# Side-chain replacements in a nanobody against a killer toxin-like crystallin domain protein

The target was a Streptomyces killer toxin-like beta/gamma crystallin domain-containing protein from Streptomycetaceae, and the sequence used may represent one domain of it. The site lay mainly on beta strands, with some adjoining loop.

Target sequence: MITKRIARASTLALATAALAGTFTVGGAGNAFAASGGGCNGSTQQACVSVNGSTLVADAYTNFANSNCTVDLVLYDRSTGYRWDTMAGCGLGWSHYVGTQVPNPTPGHVYQTQLIVNWGAGNVGVTWSPELTA

Starting nanobody (VHH): EVQLVESGGGLVQPGGSLRLSCAASGRTLSDASTGWFRQAPGQEREFVALINRNDGRTDYSDSAKGRFTISRDNAKNTVYLQMNSLKPEDTGVYFCAATWLTPGGKKYWGQGTQVTVSS

Backbone model:
């Protein structure tokens, strides 16, 4: 049983629910939809999205070796507050779930920073698009 | 300044156990994500285990899962790696590394401690 890889693959399937844009809700007058978000990057991707009422920071990497760590830093750009979660890099395509924020503050702007650290000052940084809750 | 000092390495037979310590000075490890890496001669340094700052969530390499446990004692400002069921493949120099949440994510490294698993 390859638990870490299997769990990462399962998480990737759940995390594919990207914020795809806006949809208008008729009738009630106050339709709330998060705007923006999604993923940015290539071999290291930083993501922010909303799943139901929960804001999710996550990331993907696709590296030929796993001699690094990832740090997923979620920023609330409106307050400057931040959260992080660090993990060891996976080999090949890998998915990392960072901070999840239930009921994010409406109107606040959130963004994920992915820091991949190979040691000896070798650091790669990718920022997700901004997400307005 | 920040210093990390590893200890607890040694020579052990296959199936044995060791407990590595990483004692920090200059900054508190409760605010750091701290991990263990290992390096055998002629090989690249590889990730072994990590404990996150604050909430203490852990991550392990596939080779460490089920055999190694990382923990932190905030009162002693020390991170431990309990290594059980050791194999010859675990032989190498074990390095402690700590990262505080700062721009750029600089890692601070200890000097390393030798672990040798041999009969």
């Amino acid at each position: 049983m390859i638990t870490k890889r299997i769990a990462r693959a399962s998480t990737l399937a759940l995390a594919t629910a990207a914020l795809a844009g806006t949809f208008t809700v008729g009738g009630a007058g106050n339709a709330f939809a998060a705007s923006g978000g999604g993923c940015n990057g290539s071999t290291q991707q930083a993501c922010v999205s909303v799943n139901g009422s929960t804001l999710v920071a996550d990331a993907y990497t696709n590296f030929a070796n796993s001699n690094c760590t990832v740090d997923l830093v979620l920023y609330d750009r409106s307050t400057g507050y931040r959260w992080d979660t660090m993990a060891g890099c996976g080999l090949g395509w890998s998915h990392y779930v960072g901070t999840q924020v239930p009921n994010p503050t409406p109107g606040h702007v959130y963004q994920t920073q992915l820091i991949v650290n190979w040691g000896a000052g070798n650091v790669g940084v990718t920022w997700s698009p901004e997400l307005t809750a | 300044e920040v210093q990390l000092v590893e200890s607890g390495g040694g020579l052990v037979q296959p199936g044995g156990s060791l407990r590595l310590s990483c004692a920090a000075s200059g900054r508190t490890l409760s605010d750091a994500s701290t991990g263990w890496f290992r390096q055998a001669p002629g090989q690249e340094r590889e990730f072994v285990a990590l404990i996150n700052r604050n909430d203490g969530r852990t991550d392990y390499s596939d080779s460490a899962k089920g055999r190694f446990t990382i923990s932190r004692d905030n009162a002693k400002n020390t991170v431990y790696l309990q290594m059980n069921s050791l194999k010859p493949e675990d032989t190498g120099v074990y390095f402690c590394a700590a990262t505080w949440l700062t721009p750029g994510g600089k890692k601070y490294w200890g000097q390393g401690t030798q672990v040798t698993v041999s009969s």

All structures and binding outcomes described here were computed, and none was measured experimentally. Residues are numbered sequentially along each chain, not by an antibody convention, and belong to the nanobody unless assigned to the target.

In the starting model, Ser33 of CDR1, Leu50 and Asn52 of CDR2, and Thr99 of CDR3 gathered around target Met86. Charged CDR2 side chains paired with target Lys4, Asp71 and Asp84, while framework residues Phe37 and Phe47 rested on target Thr69 and Gly88, respectively. Each mutant was made from the best design so far, called the parent, and compared with it.

## Gly104Ser

The Gly104Ser mutant ranked about level with the parent, which was retained. Gly104 in CDR3 had only grazed target Val123, and serine formed no lasting contact, suggesting that this position contributed little.

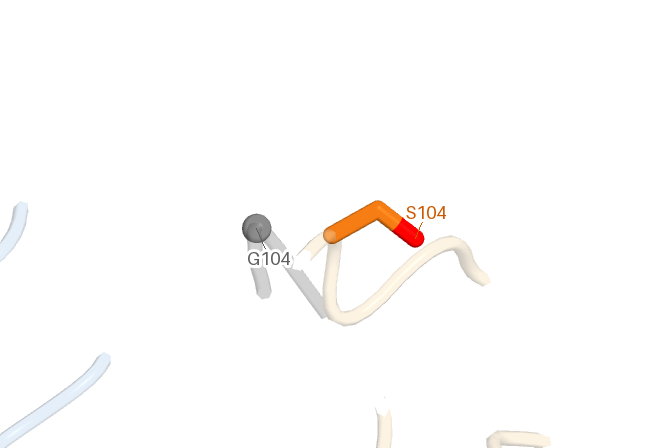
Gly104Ser, with the old side chain gray and the new one orange; target residues, blue in close-ups, are too distant to appear here. In every panel, a dashed line is a polar contact in that particular model; a bond that most other predictions lack is treated as absent in the text.

## Asp59Pro

With Asp59Pro, predicted affinity fell sharply. Asp59 in CDR2 had formed a salt bridge with target Lys4, lain against target Ala87 and hydrogen-bonded to the backbone of target Gly88. The mutant could not be placed reliably on the target. Proline lacks the charge and restricts the backbone, and either effect could have been responsible.

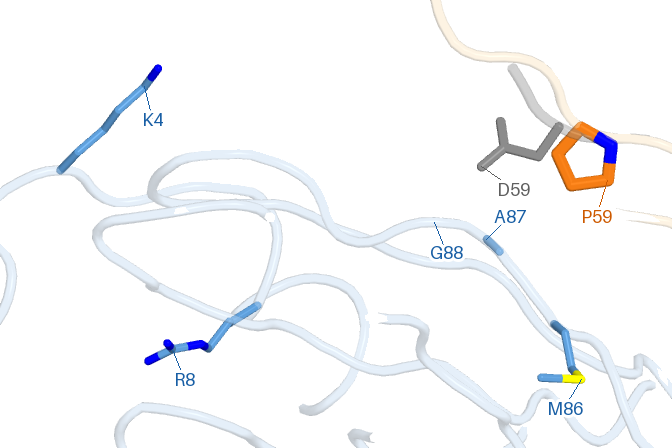
Asp59Pro beside target Lys4, Ala87 and Gly88.

## Asn52Met and Gly105Ser

The mutant combining Asn52Met and Gly105Ser ranked far lower. In the parent, Asn52 touched target Met86 and hydrogen-bonded to its backbone, while the Gly105 backbone bonded to target Asn117. No dependable binding geometry emerged. Methionine cannot reproduce the hydrogen bonding of an amide, but the effects of the replacements could not be separated.

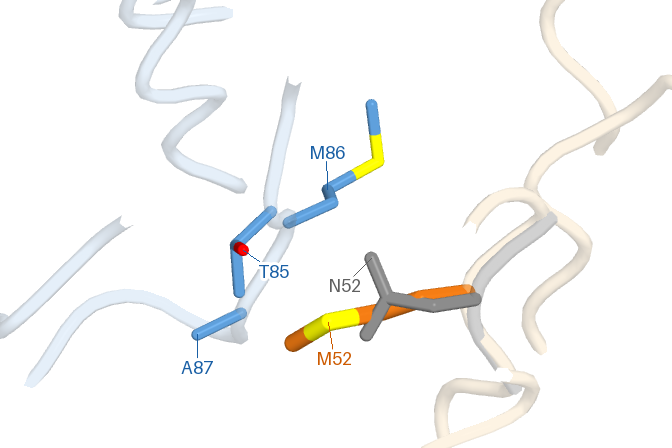
Asn52Met, superimposed on the parent's pose, near target Thr85, Met86 and Ala87.

## Arg53Asn

Arg53Asn was predicted to bind much worse. Arg53 in CDR2 had formed salt bridges with target Asp71 and Asp84, and without it the nanobody's position became uncertain. The shorter, neutral asparagine probably could not complement this acidic patch.

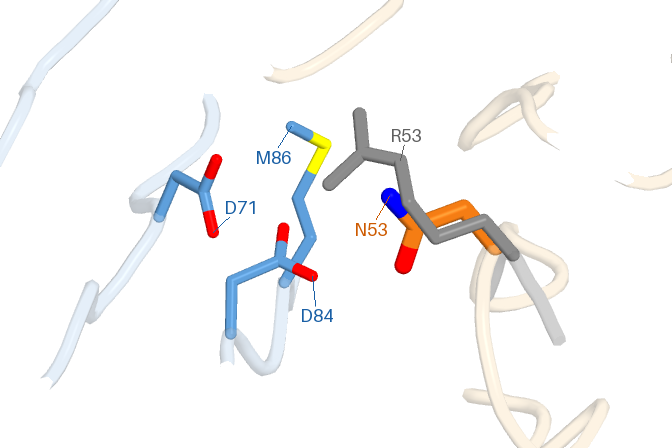
Arg53Asn, overlaid on the parent's pose, with target Asp71, Asp84 and Met86.

## Leu50Ile and Leu101Trp

The modelled interface deteriorated severely with Leu50Ile and Leu101Trp. Leu50 had rested against target Met86, and Leu101 in CDR3 against target Arg82 and Asp84. The mutant found no convincing fit. Either the altered branching of isoleucine or the bulk of tryptophan might have disturbed the packing.

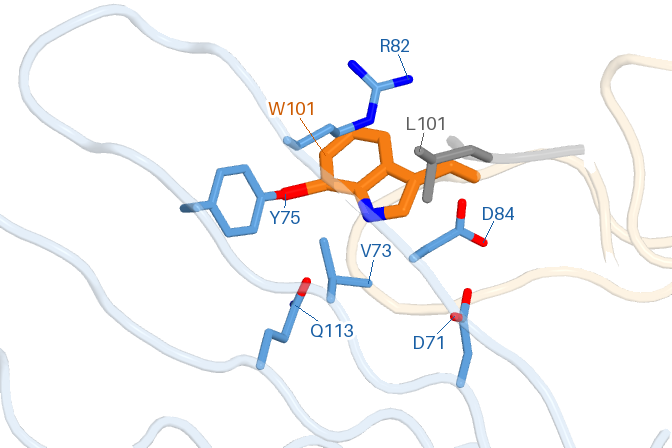
Leu101Trp among target Val73, Tyr75, Arg82 and Asp84.

## Asn52Ser and Lys107Phe

Together, Asn52Ser and Lys107Phe caused a steep fall in predicted affinity. Lys107 in CDR3 had hydrogen-bonded to target Thr69 and lain against target Asn117. A phenylalanine side chain cannot make that bond, and serine may have been too short to reach the backbone of target Met86. The mutant complex was too uncertain to distinguish these explanations.

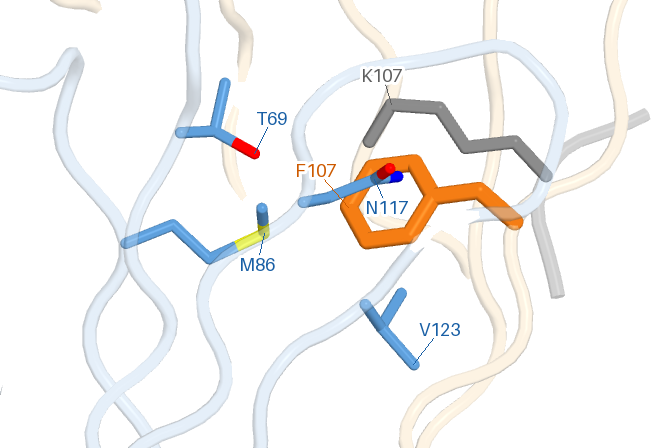
Lys107Phe with target Thr69, Met86 and Asn117.

## Arg53Ser

Arg53Ser ranked far below the parent. Serine offered no charge to sustain the salt bridges to target Asp71 and Asp84, and the mutant had no well-defined orientation. As with asparagine, polarity alone appeared insufficient.

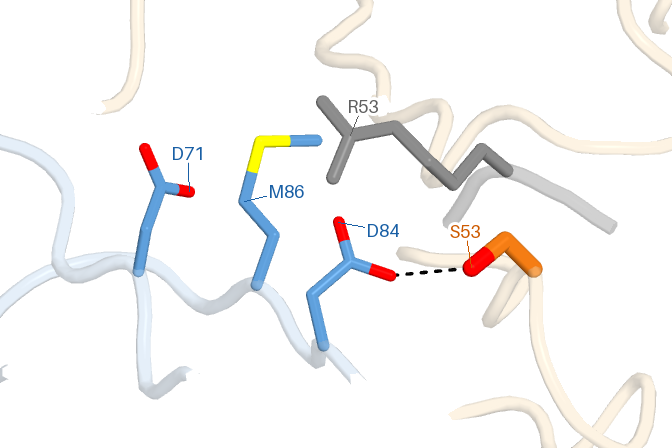
Arg53Ser near target Asp71, Asp84 and Met86.

## Thr99Tyr and Gly105Asn

The CDR3 mutant carrying Thr99Tyr and Gly105Asn was predicted to bind worse. Tyr99 still contacted target Met86, but residue 105 exchanged its backbone hydrogen bond to target Asn117 for packing against target Ile115. Arg57 also ceased to lie against target Thr85. These losses may have outweighed the new contact, although neither replacement was tested alone.

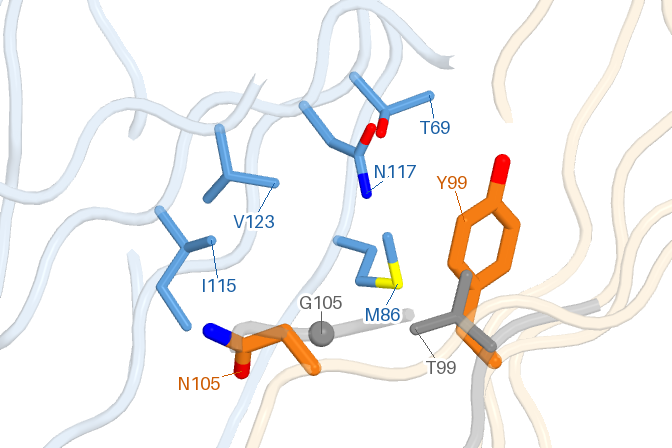
Thr99Tyr and Gly105Asn with target Met86, Ile115 and Asn117.

## Asn52Pro and Asp59Glu

Predicted affinity dropped greatly with Asn52Pro and Asp59Glu, and no trustworthy complex was obtained. Proline removed the amide that could bond to the backbone of target Met86. Glutamate preserved the charge facing target Lys4, but its extra length may have spoiled the geometry. Either replacement might have accounted for the result.

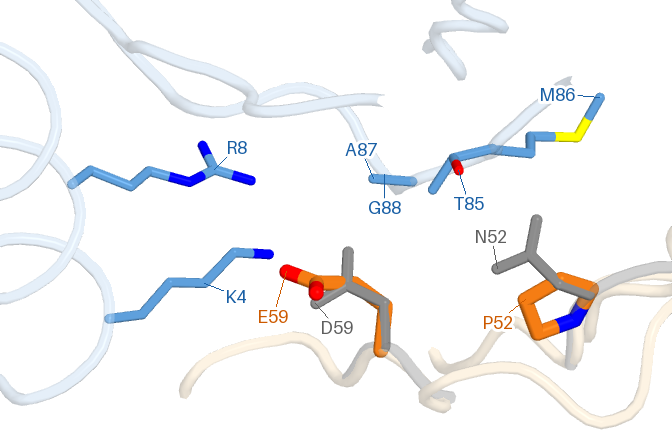
Asn52Pro and Asp59Glu, superimposed on the parent's pose, with target Lys4, Met86 and Gly88.

## Leu50Tyr

Leu50Tyr alone made the modelled interface deteriorate badly. Whereas leucine had fitted against target Met86, the tyrosine mutant could not be positioned with confidence. The space was probably too confined for a large ring with a polar tip.

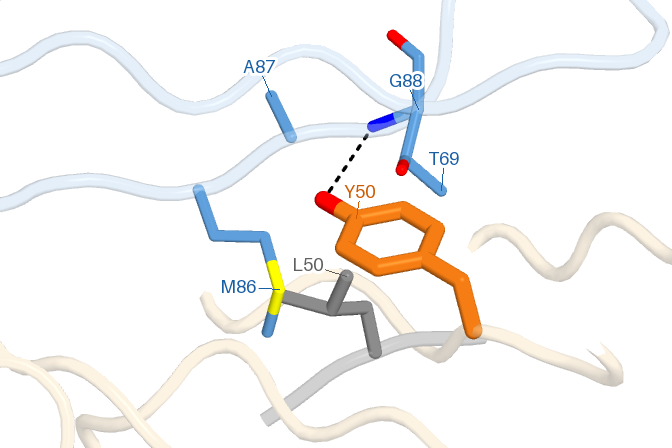
Leu50Tyr beside target Thr69, Met86, Ala87 and Gly88.

## Asn52Asp and Gly105Ser

The pairing of Asn52Asp with Gly105Ser ranked much lower. Its placement was unresolved, so the parent's hydrogen bonds to target Met86 and Asn117 could not be followed. Aspartate resembles asparagine in shape but lacks its side-chain donor, while serine allows less backbone freedom than glycine. Both differences were plausible causes.

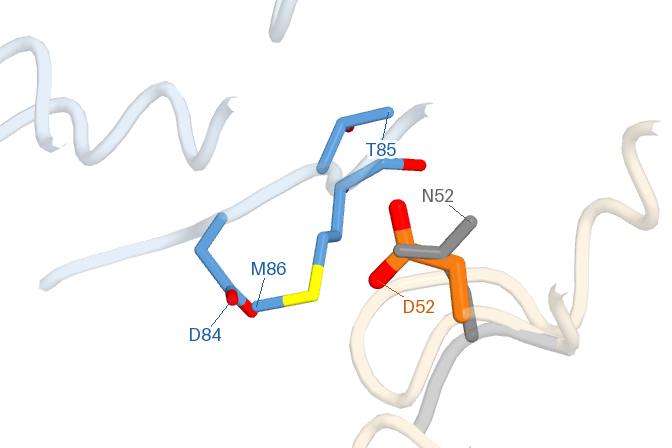
Asn52Asp, overlaid on the parent's pose, near target Asp84, Thr85 and Met86.

## Leu50Phe and Gly105Ser

Much worse binding was predicted for Leu50Phe with Gly105Ser, and the starting design remained the parent. The mutant gave no reliable arrangement. Crowding near target Met86 would agree with the Leu50Tyr result, although Ser105 might also have disrupted the backbone bond to target Asn117.

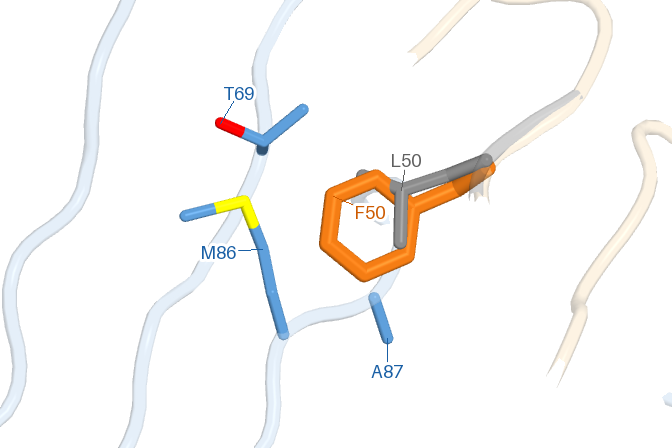
Leu50Phe, superimposed on the parent's pose, with target Thr69, Met86 and Ala87.

## Arg57Gln and Lys107Tyr

With Arg57Gln and Lys107Tyr, the modelled interface improved, and this mutant became the parent. Arg57 in CDR2 had touched and hydrogen-bonded to target Thr85, whereas glutamine made no persistent contact. Tyr107 kept lysine's hydrogen bond to target Thr69 and its contact with target Asn117, and added packing against target Met86.

The nanobody also shifted. Framework Glu46 met target Asn67, while Phe47 gained a backbone-to-backbone hydrogen bond with that residue and a contact with target Thr69. Arg53 lost its salt bridge to target Asp71, and Gly105 its bond to target Asn117. Tyrosine's combination of ring and hydroxyl plausibly suited the site, but the gain could not be assigned to either replacement alone.

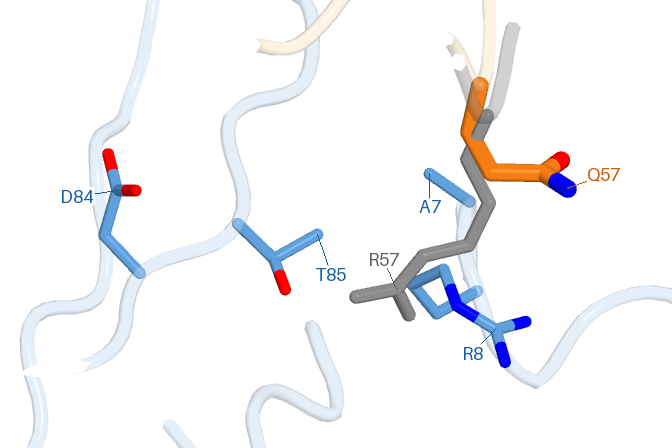
Arg57Gln near target Ala7, Arg8, Asp84 and Thr85.

## Leu50Phe and Thr99Asp

Leu50Phe with Thr99Asp ranked far below the new parent. Leu50 had contacted target Met86 and Ala87, and Thr99 had also touched that methionine. The mutant's binding mode was uncertain. Phenylalanine may have been too bulky, or aspartate may have been repelled by nearby target Asp71.

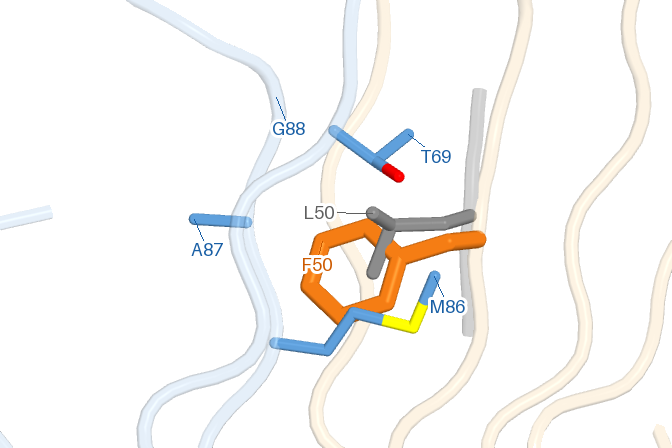
Leu50Phe among target Thr69, Met86, Ala87 and Gly88.

## Leu101Phe

Predicted affinity fell with Leu101Phe, so leucine was retained. Both side chains lay against target Val73, Arg82 and Asp84. Elsewhere, however, Glu46 lost its packing and Phe47 its backbone bond with target Asn67, and framework Trp109 lost contact with target Gly119. Accommodating the ring may have eased the framework away from the target.

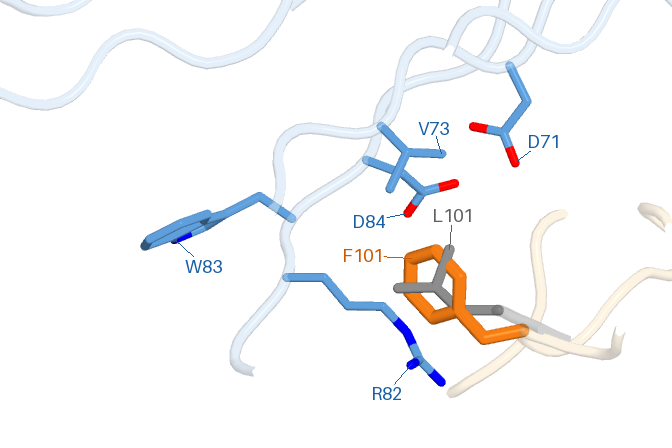
Leu101Phe with target Val73, Arg82 and Asp84.

## Thr99Arg

Thr99Arg was predicted to bind far better and was carried forward in a new parent. Arginine preserved threonine's contact with target Met86 and added a salt bridge to target Asp71, the carboxylate that Arg53 had earlier released. Leu50 gained a contact with target Thr69, while Tyr107 lost its hydrogen bond to that residue. Arginine probably suited the position because its aliphatic stem could lie along the methionine while its charged end reached the acid.

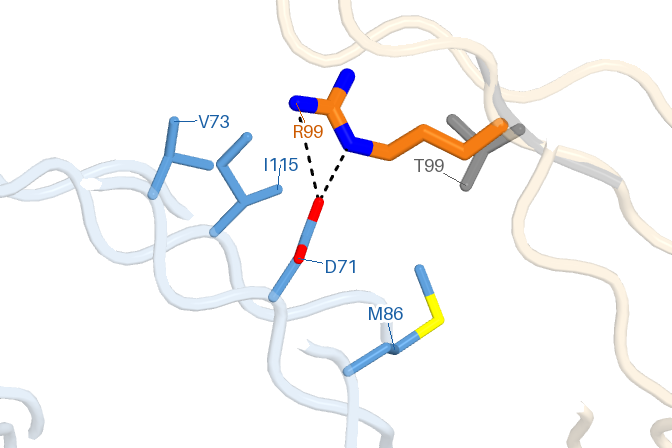
Thr99Arg beside target Asp71, Val73, Met86 and Ile115.

## Arg53Thr

The Arg53Thr mutant ranked far lower. In this parent, Arg53 lay against target Asp84 and formed a salt bridge with it; with threonine, no credible complex was modelled. Arg99 apparently could not compensate for the loss of a long, positive side chain at position 53.

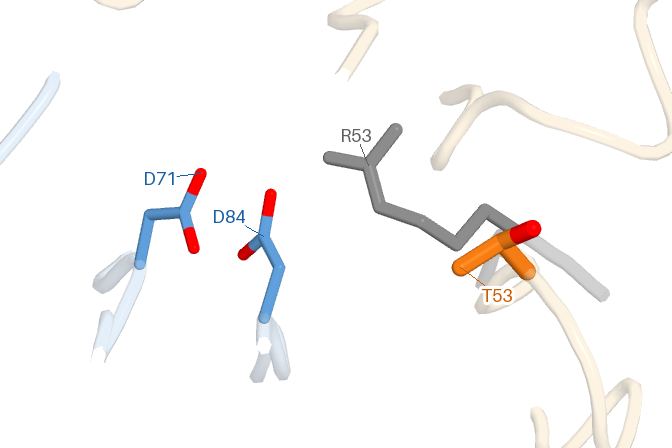
Arg53Thr near target Asp71 and Asp84.

## Ser33Gly

Ser33Gly left predicted affinity essentially unchanged, and the parent was kept. Serine had rested against target Met86, whereas glycine only brushed it, suggesting that this CDR1 contact mattered little.

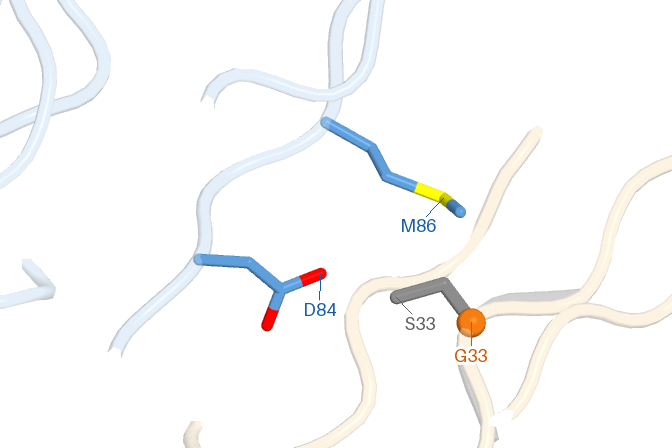
Ser33Gly with target Asp84 and Met86.

## The resulting design and the target's preferences

The best design carried Arg57Gln, Thr99Arg and Lys107Tyr. It ranked far above the starting nanobody, and its interface was predicted with confidence.

Final sequence: EVQLVESGGGLVQPGGSLRLSCAASGRTLSDASTGWFRQAPGQEREFVALINRNDGQTDYSDSAKGRFTISRDNAKNTVYLQMNSLKPEDTGVYFCAARWLTPGGKYYWGQGTQVTVSS

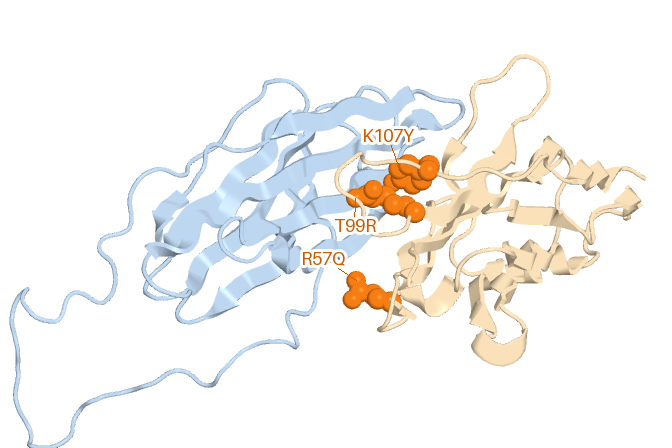
The final complex, with the target pale blue, the nanobody pale orange and the side chains that differ from the start as orange spheres.

The predictions favored a binder that surrounded target Met86 and complemented the charges nearby. Arginine at position 99, facing target Asp71, gave the clearest individual gain, and arginine at 53, facing target Asp84, tolerated none of the smaller neutral replacements tried. Aspartate at 59 paired with target Lys4. Leucine suited positions 50 and 101, while the framework, including Phe47, extended the interface to target Asn67 and Thr69. Asparagine at 52, glycine at 105 and tyrosine at 107 were also favored, although that evidence came only from paired replacements.

Positions 33 and 104 tolerated exchanges between glycine and serine. The predictions argued against removing the charge at 53, placing proline at 59, or introducing aromatic rings at 50 and 101.